# Designing a minibinder for a Bacteroidales HMA domain, mutation by mutation

The target is an HMA domain-containing protein from Bacteroidales.

Target sequence: METMTFKTNAKCMGCLAKIEEILQDKMNREEWNLDLSDSNRPQTVTSDKLAAGEIVELISKAGFKIEQMK

Starting minibinder design: PYSEKEAEKIFEKAVELVKKDKEVREILENSEIEDREFDEEEGDLSYEIRHKNKGRFALVLDLTQEPGFYKFYVLKKERKNPFFRVFNIELQ

Predicted complex (target, then binder):
Amino acid sequence: METMTFKTNAKCMGCLAKIEEILQDKMNREEWNLDLSDSNRPQTVTSDKLAAGEIVELISKAGFKIEQMK
Amino acid sequence: PYSEKEAEKIFEKAVELVKKDKEVREILENSEIEDREFDEEEGDLSYEIRHKNKGRFALVLDLTQEPGFYKFYVLKKERKNPFFRVFNIELQ
């Protein structure tokens, strides 16, 4: 199980709702988080089901800018 | 694009429709509004509400689709005991 961190341009509650809509049938809610209080708005994912590239593809397809941090 | 007053009117209509879901109705009837944000750039109107014993929820109206077509989200902000519903709303 690996924790991955991403930088996104998701900045609001509407963005959180859209990200949850994308991820709800891919992973448990406990496996990801979006911290809207941080200036980089980091999204963290802890999963052994999806690779970082798959997460980038899902979130990018929804119209967000996203890149893996480290 | 919607004004804040237009978004509020749409939100009120959407709430009446989503209240038909028993779980959503329980959340709405047992929560108090703590915050409100209209984001004109992203095209959403959101409320943060605090349920008396289930934590915090967000109610989000997505206004980015064609006129008359909206999405309404009810989601729990905390990750523990998660809750998520999305409703596709068509208004005449």

Every structure and every change in binding described here was computed by a prediction model; nothing was measured in the lab.

## D39M/P82E/F84Q

The first mutant changes D39 in the binder's strand 1 to methionine, P82 in a loop to glutamate and F84 in strand 5 to glutamine. The modelled interaction gets much weaker, so the starting design remains the baseline. There, F84 rests against target residues E20, E21 and Q24, P82 sits against target R29, and D39 only grazes target C12. The mutant has no reliable bound arrangement, so its new contacts can't be read. One likely factor is that glutamine lacks the broad aromatic face of phenylalanine.

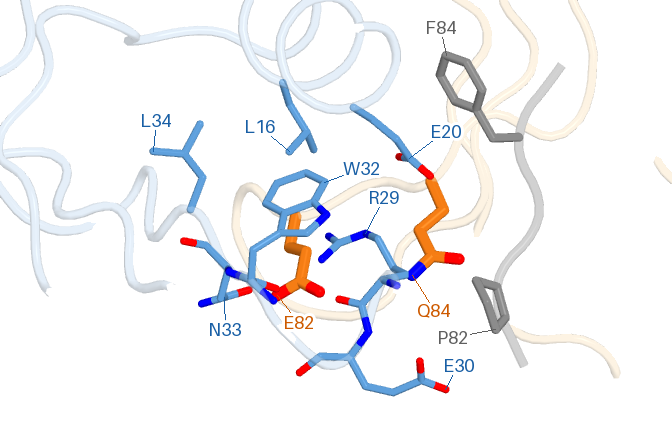
F84Q and P82E laid onto the baseline's pose, near target residues E20, R29, E30 and N33, with old side chains gray, new ones orange and target residues blue. Each close-up shows one of several predicted models, with close polar atoms joined by dashes; the text follows the consensus of the predictions, so the two can differ.

## D44N/L75N/K77V

This mutant changes D44 in strand 2 to asparagine, L75 in strand 4 to asparagine and K77 in a loop to valine. Predicted affinity is essentially unchanged, and the baseline stays as it was. N44 touches target C12 and G14 as lightly as D44 did. N75 keeps its contact with target A17 but loses the one L75 made with L16. K77 had lain against target M13; V77 instead forms a hydrogen bond from its backbone to R29. Nearby, binder E48 picks up M13, while V60 trades M13 for G14. These small gains and losses may roughly cancel.

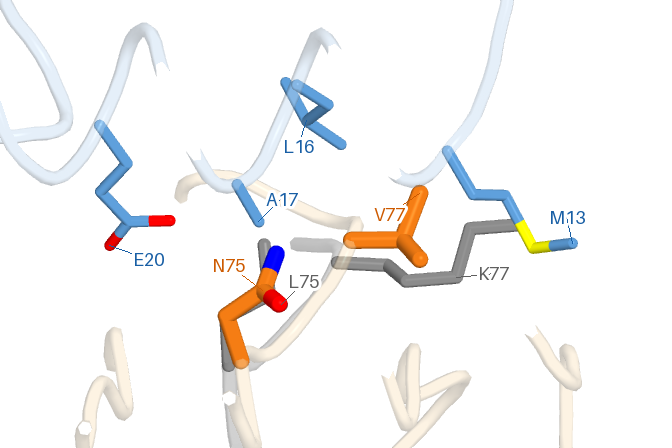
L75N and K77V, with target residues M13, L16, A17 and E20.

## E42K/D44E/F84S

Here E42 in a loop becomes lysine, D44 becomes glutamate and F84 becomes serine. The modelled interface deteriorates badly, and the baseline is kept. E42 had contacted target K11, D44 had brushed C12 and G14, and F84 had covered E20, E21 and Q24. No dependable new pose replaces these contacts. Lysine at 42 would probably face like charge from K11, but the three mutations can't be separated.

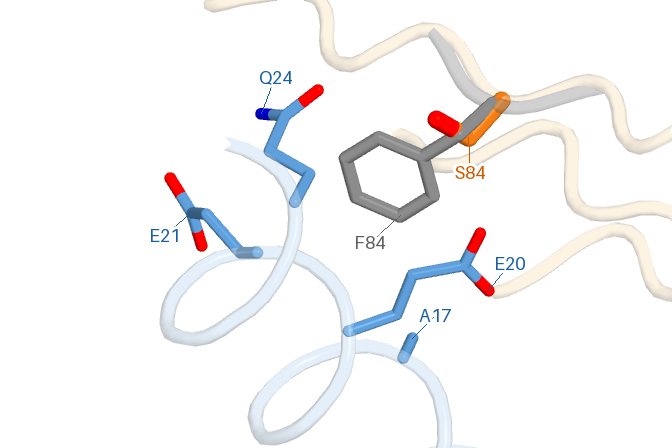
F84S laid onto the baseline's pose, with target residues A17, E20, E21 and Q24.

## S46R/Y73L/F84S

This mutant puts arginine at S46 in strand 2, leucine at Y73 in strand 4 and serine at F84. It is expected to reduce affinity sharply, so nothing is carried forward. In the baseline, S46 lies against target M13, while Y73 contacts A17 and E21 and also hydrogen-bonds to E21. The model gives no trustworthy picture of the mutant's contacts. Leucine can't form a side-chain hydrogen bond, which may be part of the loss.

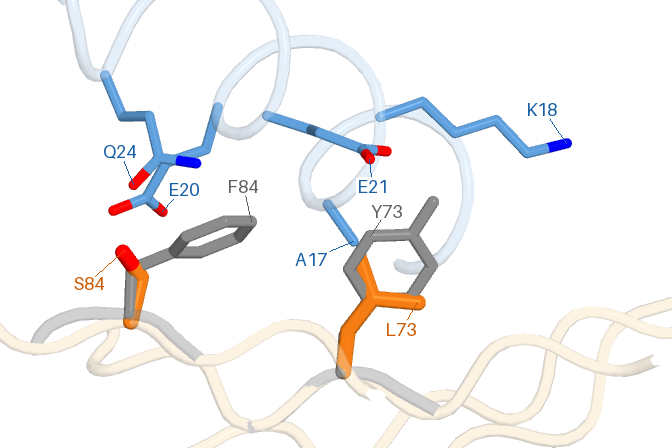
F84S and Y73L laid onto the baseline's pose, with target residues A17, K18, E20, E21 and Q24.

## Y73Q/P82L/F84T

Y73 becomes glutamine, P82 leucine and F84 threonine. Predicted affinity decreases greatly, and the baseline stands. Y73 had combined contact with target A17 and E21 with a hydrogen bond to E21. Glutamine is polar enough to hydrogen-bond but has no ring, so lost aromatic surface at both 73 and 84 is a plausible cause. P82L alters the contact with target R29 at the same time, and its share is unknown.

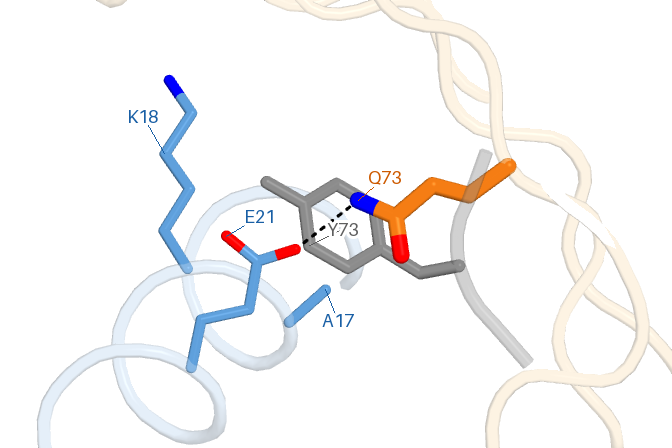
Y73Q, with target residues A17, K18 and E21.

## L75F/F83Y/F84L

This mutant changes L75 to phenylalanine, F83 in strand 5 to tyrosine and F84 to leucine. The modelled interaction is far weaker, leaving the baseline in place. L75 had rested on target L16 and A17, F83 had only skimmed E20, and F84 had covered E20, E21 and Q24. All three new residues are still largely hydrophobic, so greasiness alone doesn't seem to be enough; a poorer fit in size and shape is one possibility.

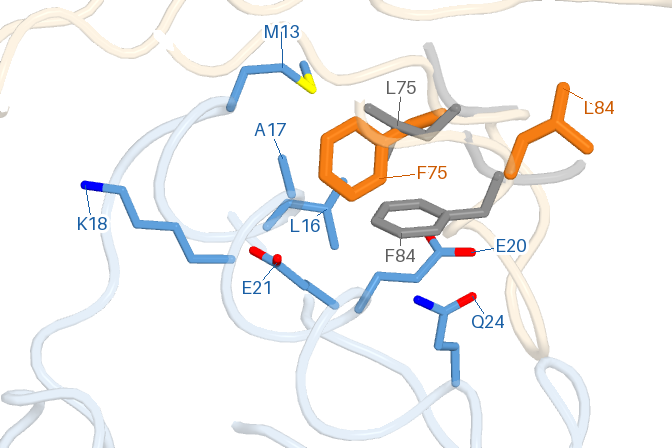
L75F and F84L laid onto the baseline's pose, with target residues L16, A17, E20, E21 and Q24.

## D39N/E41R/R79Q

D39 becomes asparagine, E41 in a loop becomes arginine and R79 in another loop becomes glutamine. The modelled interface gets worse, and the baseline is retained. D39 barely meets target C12, and E41 has no lasting contact with the target. R79 does much more: it lies along R29, E30 and N33, and its side chain hydrogen-bonds to the backbone of E30, despite sitting near the like charge of R29. Glutamine is shorter and may reach less of this surface.

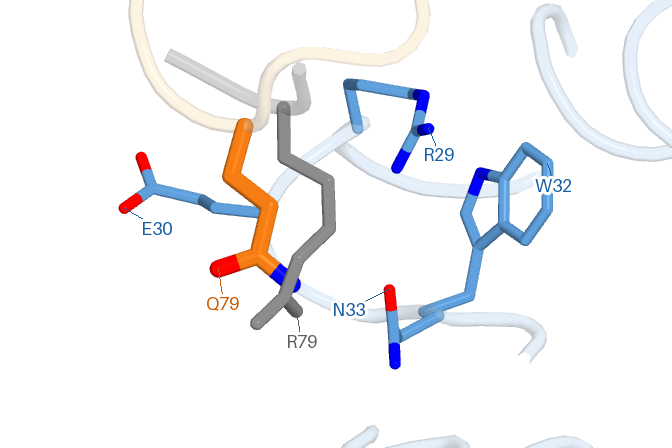
R79Q, with target residues R29, E30, W32 and N33.

## A58F/K71Y/P82T

In this mutant, A58 in strand 3 becomes phenylalanine, K71 in strand 4 becomes tyrosine and P82 becomes threonine. Predicted affinity falls steeply, so the baseline doesn't change. A58 had contacted target M13, K71 had formed a salt bridge with E21, and P82 had sat against R29. Tyrosine has no positive charge to pair with E21, which probably contributes, though the bulky ring at 58 may matter too.

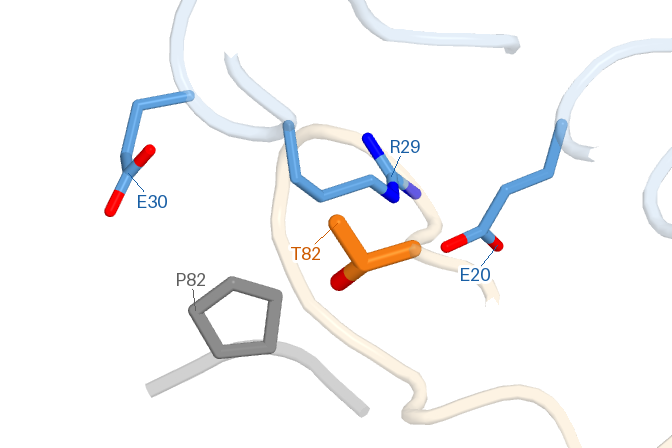
P82T laid onto the baseline's pose, with target residues E20, R29 and E30.

## S46L/R79I/F83L

S46 becomes leucine, R79 isoleucine and F83 leucine. The modelled interaction weakens drastically, and the baseline is unaltered. The old contacts were S46 with target M13, R79 with R29, E30 and N33, and a light touch from F83 on E20. Isoleucine can't reproduce the side-chain hydrogen bond from R79 to the E30 backbone, a likely cost whatever the other two mutations do.

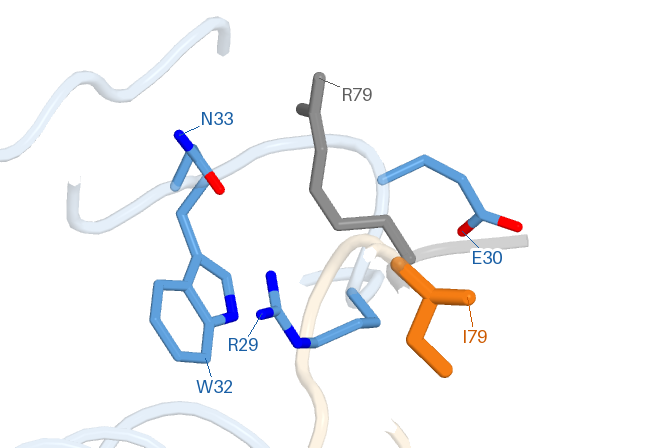
R79I laid onto the baseline's pose, with target residues R29, E30, W32 and N33.

## E42F/D44N/S46A

Three neighboring changes come together here: E42 to phenylalanine, D44 to asparagine and S46 to alanine. The modelled interface deteriorates severely, so none of them is kept. E42 had lain against target K11, D44 had lightly touched C12 and G14, and S46 had contacted M13. With no settled pose for the mutant, these contacts don't explain the result.

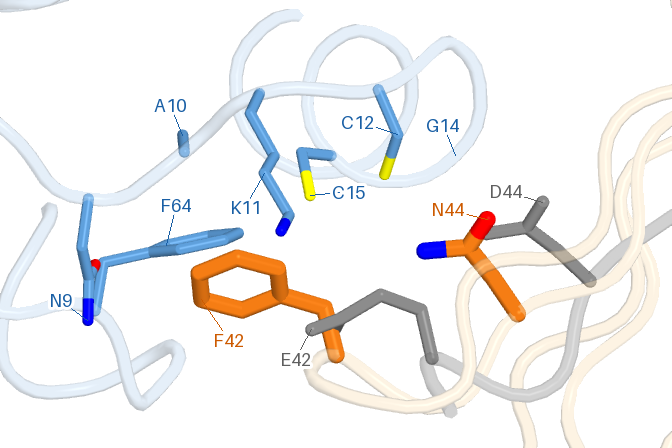
E42F and D44N, with target residues N9, K11, C12, G14, C15 and F64.

## E41D/D62N/F83Y

This mutant shortens E41 to aspartate, changes D62 in strand 3 to asparagine and F83 to tyrosine. It is expected to reduce affinity by a wide margin, and the baseline holds. E41 has no steady partner on the target and F83 has only a faint contact with E20, whereas D62 forms a salt bridge with target K18. Asparagine is neutral and can't keep that charge pairing, which offers a reasonable, though not isolated, explanation.

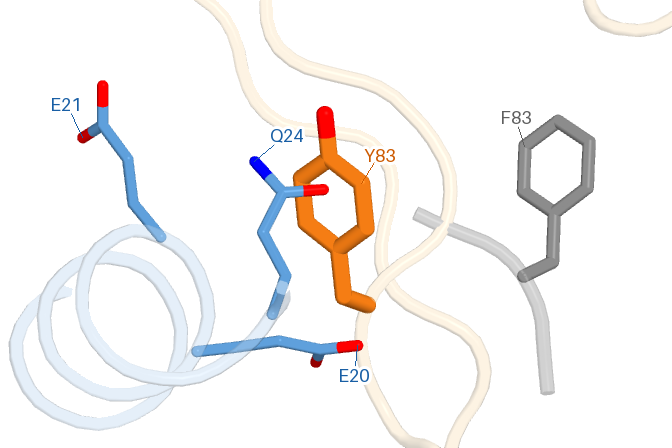
F83Y laid onto the baseline's pose, with target residues E20, E21 and Q24.

## E42K/D44Q/L75R

E42 becomes lysine, D44 glutamine and L75 arginine. The modelled interaction becomes much weaker, and the baseline is preserved. L75 had made hydrophobic contact with target L16 and A17, and E42 had met K11. Arginine brings bulk and charge to the first site, and lysine brings like charge to the second; either could hurt.

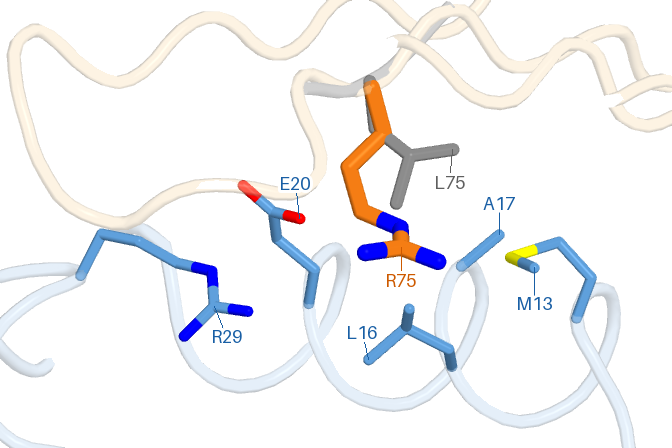
L75R laid onto the baseline's pose, with target residues M13, L16, A17, E20 and R29.

## D62F/K71R/F84Y

D62 becomes phenylalanine, K71 arginine and F84 tyrosine. The predicted interface is worse, so the baseline remains. Phenylalanine can't maintain D62's salt bridge with target K18, a probable weakness. Arginine keeps the positive charge that K71 offered E21, and tyrosine keeps an aromatic ring near E20, E21 and Q24, but the mutant as a whole still loses ground.

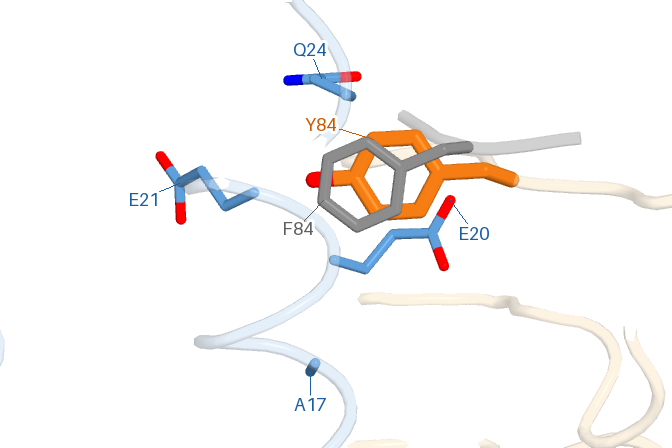
F84Y, with target residues A17, E20, E21 and Q24.

## E42F/K77L/V86L

This mutant changes E42 to phenylalanine, K77 to leucine and V86 in strand 5 to leucine. Predicted affinity increases, and all three mutations enter the new baseline. F42 now contacts target K11, C15 and F64, where E42 met only K11, and its backbone hydrogen-bonds to K18. L86 rests against E21, which V86 scarcely reached. L77 makes only slight contact with M13, L16 and R29. Elsewhere, binder E37 gains contact with M13 and a side-chain hydrogen bond to its backbone, and D44 forms a salt bridge with K18. The larger hydrophobic surface at 42 and 86 may help, but the three mutations can't be ranked.

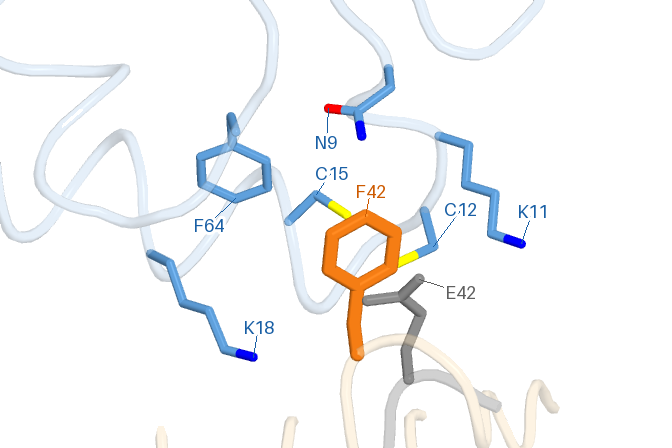
E42F, with target residues K11, C12, C15, K18 and F64.

## S46Y/Y73F/R79L

Built on the new baseline, this mutant changes S46 to tyrosine, Y73 to phenylalanine and R79 to leucine. The modelled interface declines heavily, and the baseline is not replaced. Phenylalanine keeps the ring at 73 but not the hydroxyl, and leucine has no polar group at 79. The side-chain hydrogen bonds to target E21 and to the E30 backbone are therefore both likely lost. S46Y also puts a large ring where a small residue had met M13.

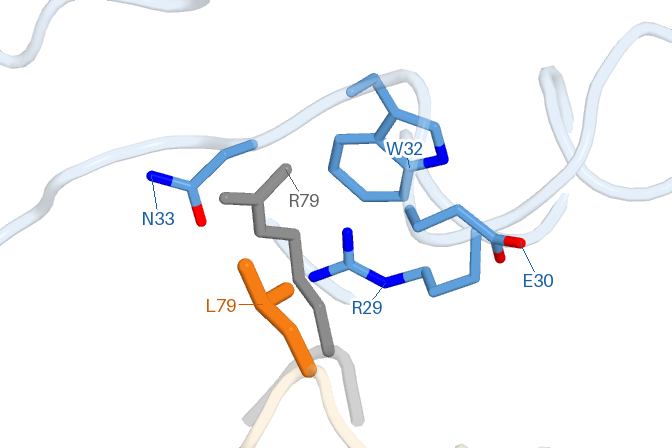
R79L, with target residues R29, E30, W32 and N33.

## F42L/L77I/F83Q

F42 becomes leucine, L77 isoleucine and F83 glutamine. Predicted affinity drops substantially, and the baseline keeps its residues. F42 had touched target K11, C15 and F64, while L77 and F83 had only marginal contacts. Leucine is hydrophobic but not aromatic, so a smaller contact surface at 42 is a plausible contributor.

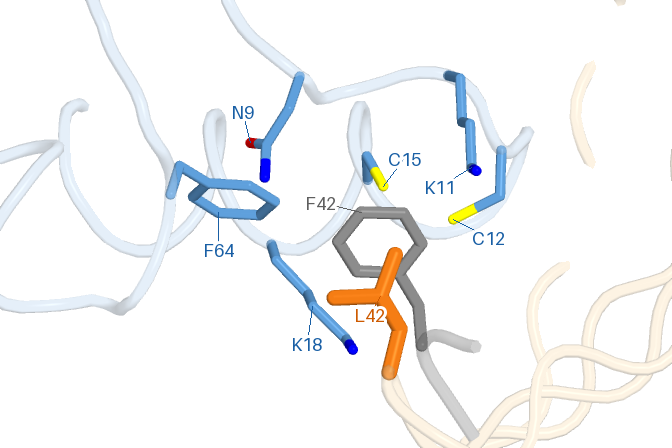
F42L, with target residues K11, C12, C15, K18 and F64.

## Y73F/F83Y/L86E

Y73 becomes phenylalanine, F83 tyrosine and L86 glutamate. The modelled interaction is weakened considerably, and the baseline persists. L86 had rested against target E21, the same residue that Y73 contacts and hydrogen-bonds. Glutamate at 86 would probably be repelled by E21, just as Y73F removes a hydrogen-bonding group.

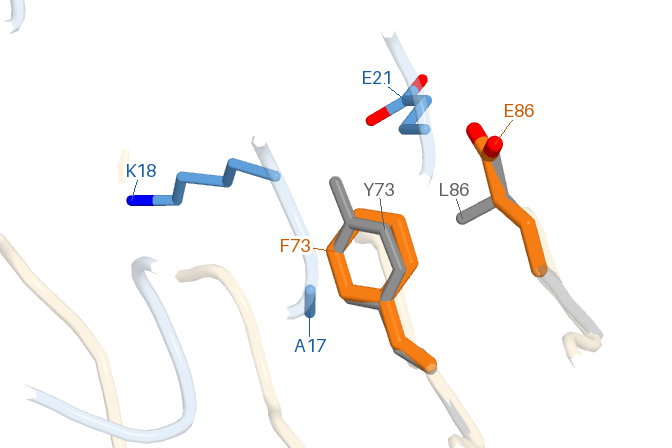
Y73F and L86E laid onto the baseline's pose, with target residues A17, K18 and E21.

## D44N/S46A/E90N

This mutant changes D44 to asparagine, S46 to alanine and E90 in strand 5 to asparagine. The modelled interface improves, and these mutations join the baseline. Yet N44 gives up the salt bridge with target K18 and only brushes C12 and G14. A46 still meets M13, residue 90 has no steady target contact before or after, and F42 loses its backbone hydrogen bond to K18. The contacts don't account for the gain.

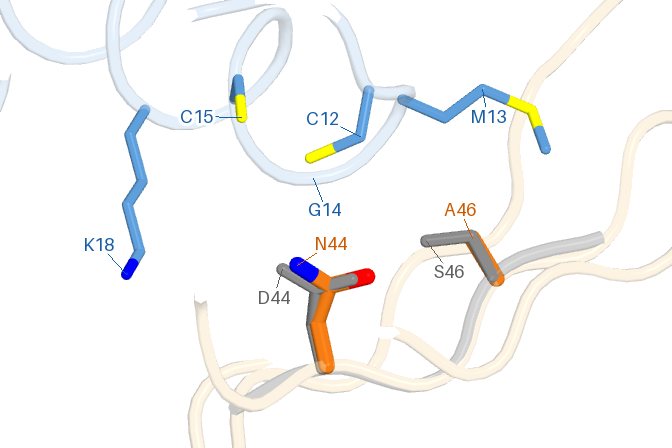
D44N and S46A, with target residues C12, M13, G14, C15 and K18.

## E48K/A58N/V60K

E48 in strand 2 becomes lysine, A58 asparagine and V60 in strand 3 lysine. The modelled interaction suffers a major loss, so the baseline is left alone. All three original residues contact target M13, and V60 also reaches G14 and A17. Placing a charged lysine where valine made hydrophobic contact is a likely problem, though the other two changes may share the blame.

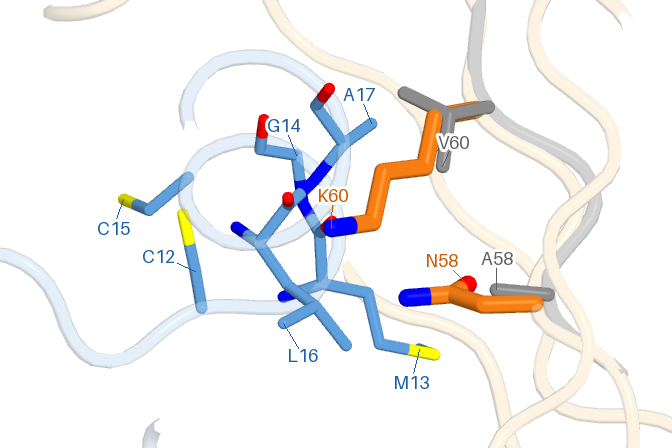
V60K and A58N laid onto the baseline's pose, with target residues M13, G14, C15, L16 and A17.

## The best design

The overall best is the D44N/S46A/E90N mutant, which also carries E42F/K77L/V86L. It is predicted to bind far better than the starting design.

Final design: PYSEKEAEKIFEKAVELVKKDKEVREILENSEIEDREFDEEFGNLAYEIRHKNKGRFALVLDLTQEPGFYKFYVLKLERKNPFFRLFNINLQ

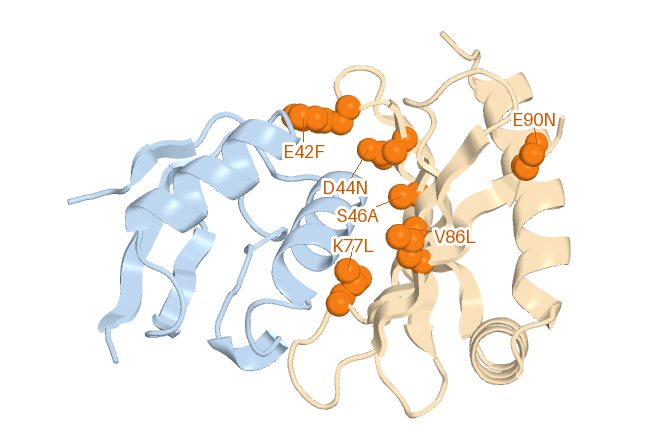
The whole final complex, with the target pale blue, the binder pale orange and the side chains that differ from the start shown as orange spheres.

## What this target wants from a binder

The predictions favor a binder that combines hydrophobic contact with well-placed charges along the target's helices. Every mutant here carried three mutations, so no lesson about a single position is proven.

Around target M13, small or modest side chains suit the site: A46, A58 and V60 all contact it in the final design. Larger replacements at 46 and 58, and lysine at 60, appear only in losing mutants. At 42, phenylalanine is favored in the final setting, where it meets target N9, C12, C15 and F64. Its company matters: E42F/D44N/S46A fails on the starting design, yet the same three changes sit in the best one alongside K77L, V86L and E90N.

Farther along, the predictions favor keeping D62 opposite target K18 and K71 opposite E21. Y73 offers both a ring and a hydrogen bond to E21, and none of its replacements, leucine, glutamine or phenylalanine, appears in a successful mutant. F84 looks similarly demanding beside E20, E21 and Q24, since even tyrosine and leucine come with losses. L86 adds hydrophobic contact at E21, where a negative charge is best avoided. L75 suits L16 and A17, but asparagine there was tolerated once, so leucine isn't strictly required.

At the far end, R79 is worth keeping for its hydrogen bond to the E30 backbone, even with R29 close by, and P82 is the safer choice against R29. The broad advice is to preserve these contacts, add hydrophobic surface where there is room, and avoid placing like charges together or burying new charge against the target's hydrophobic patches.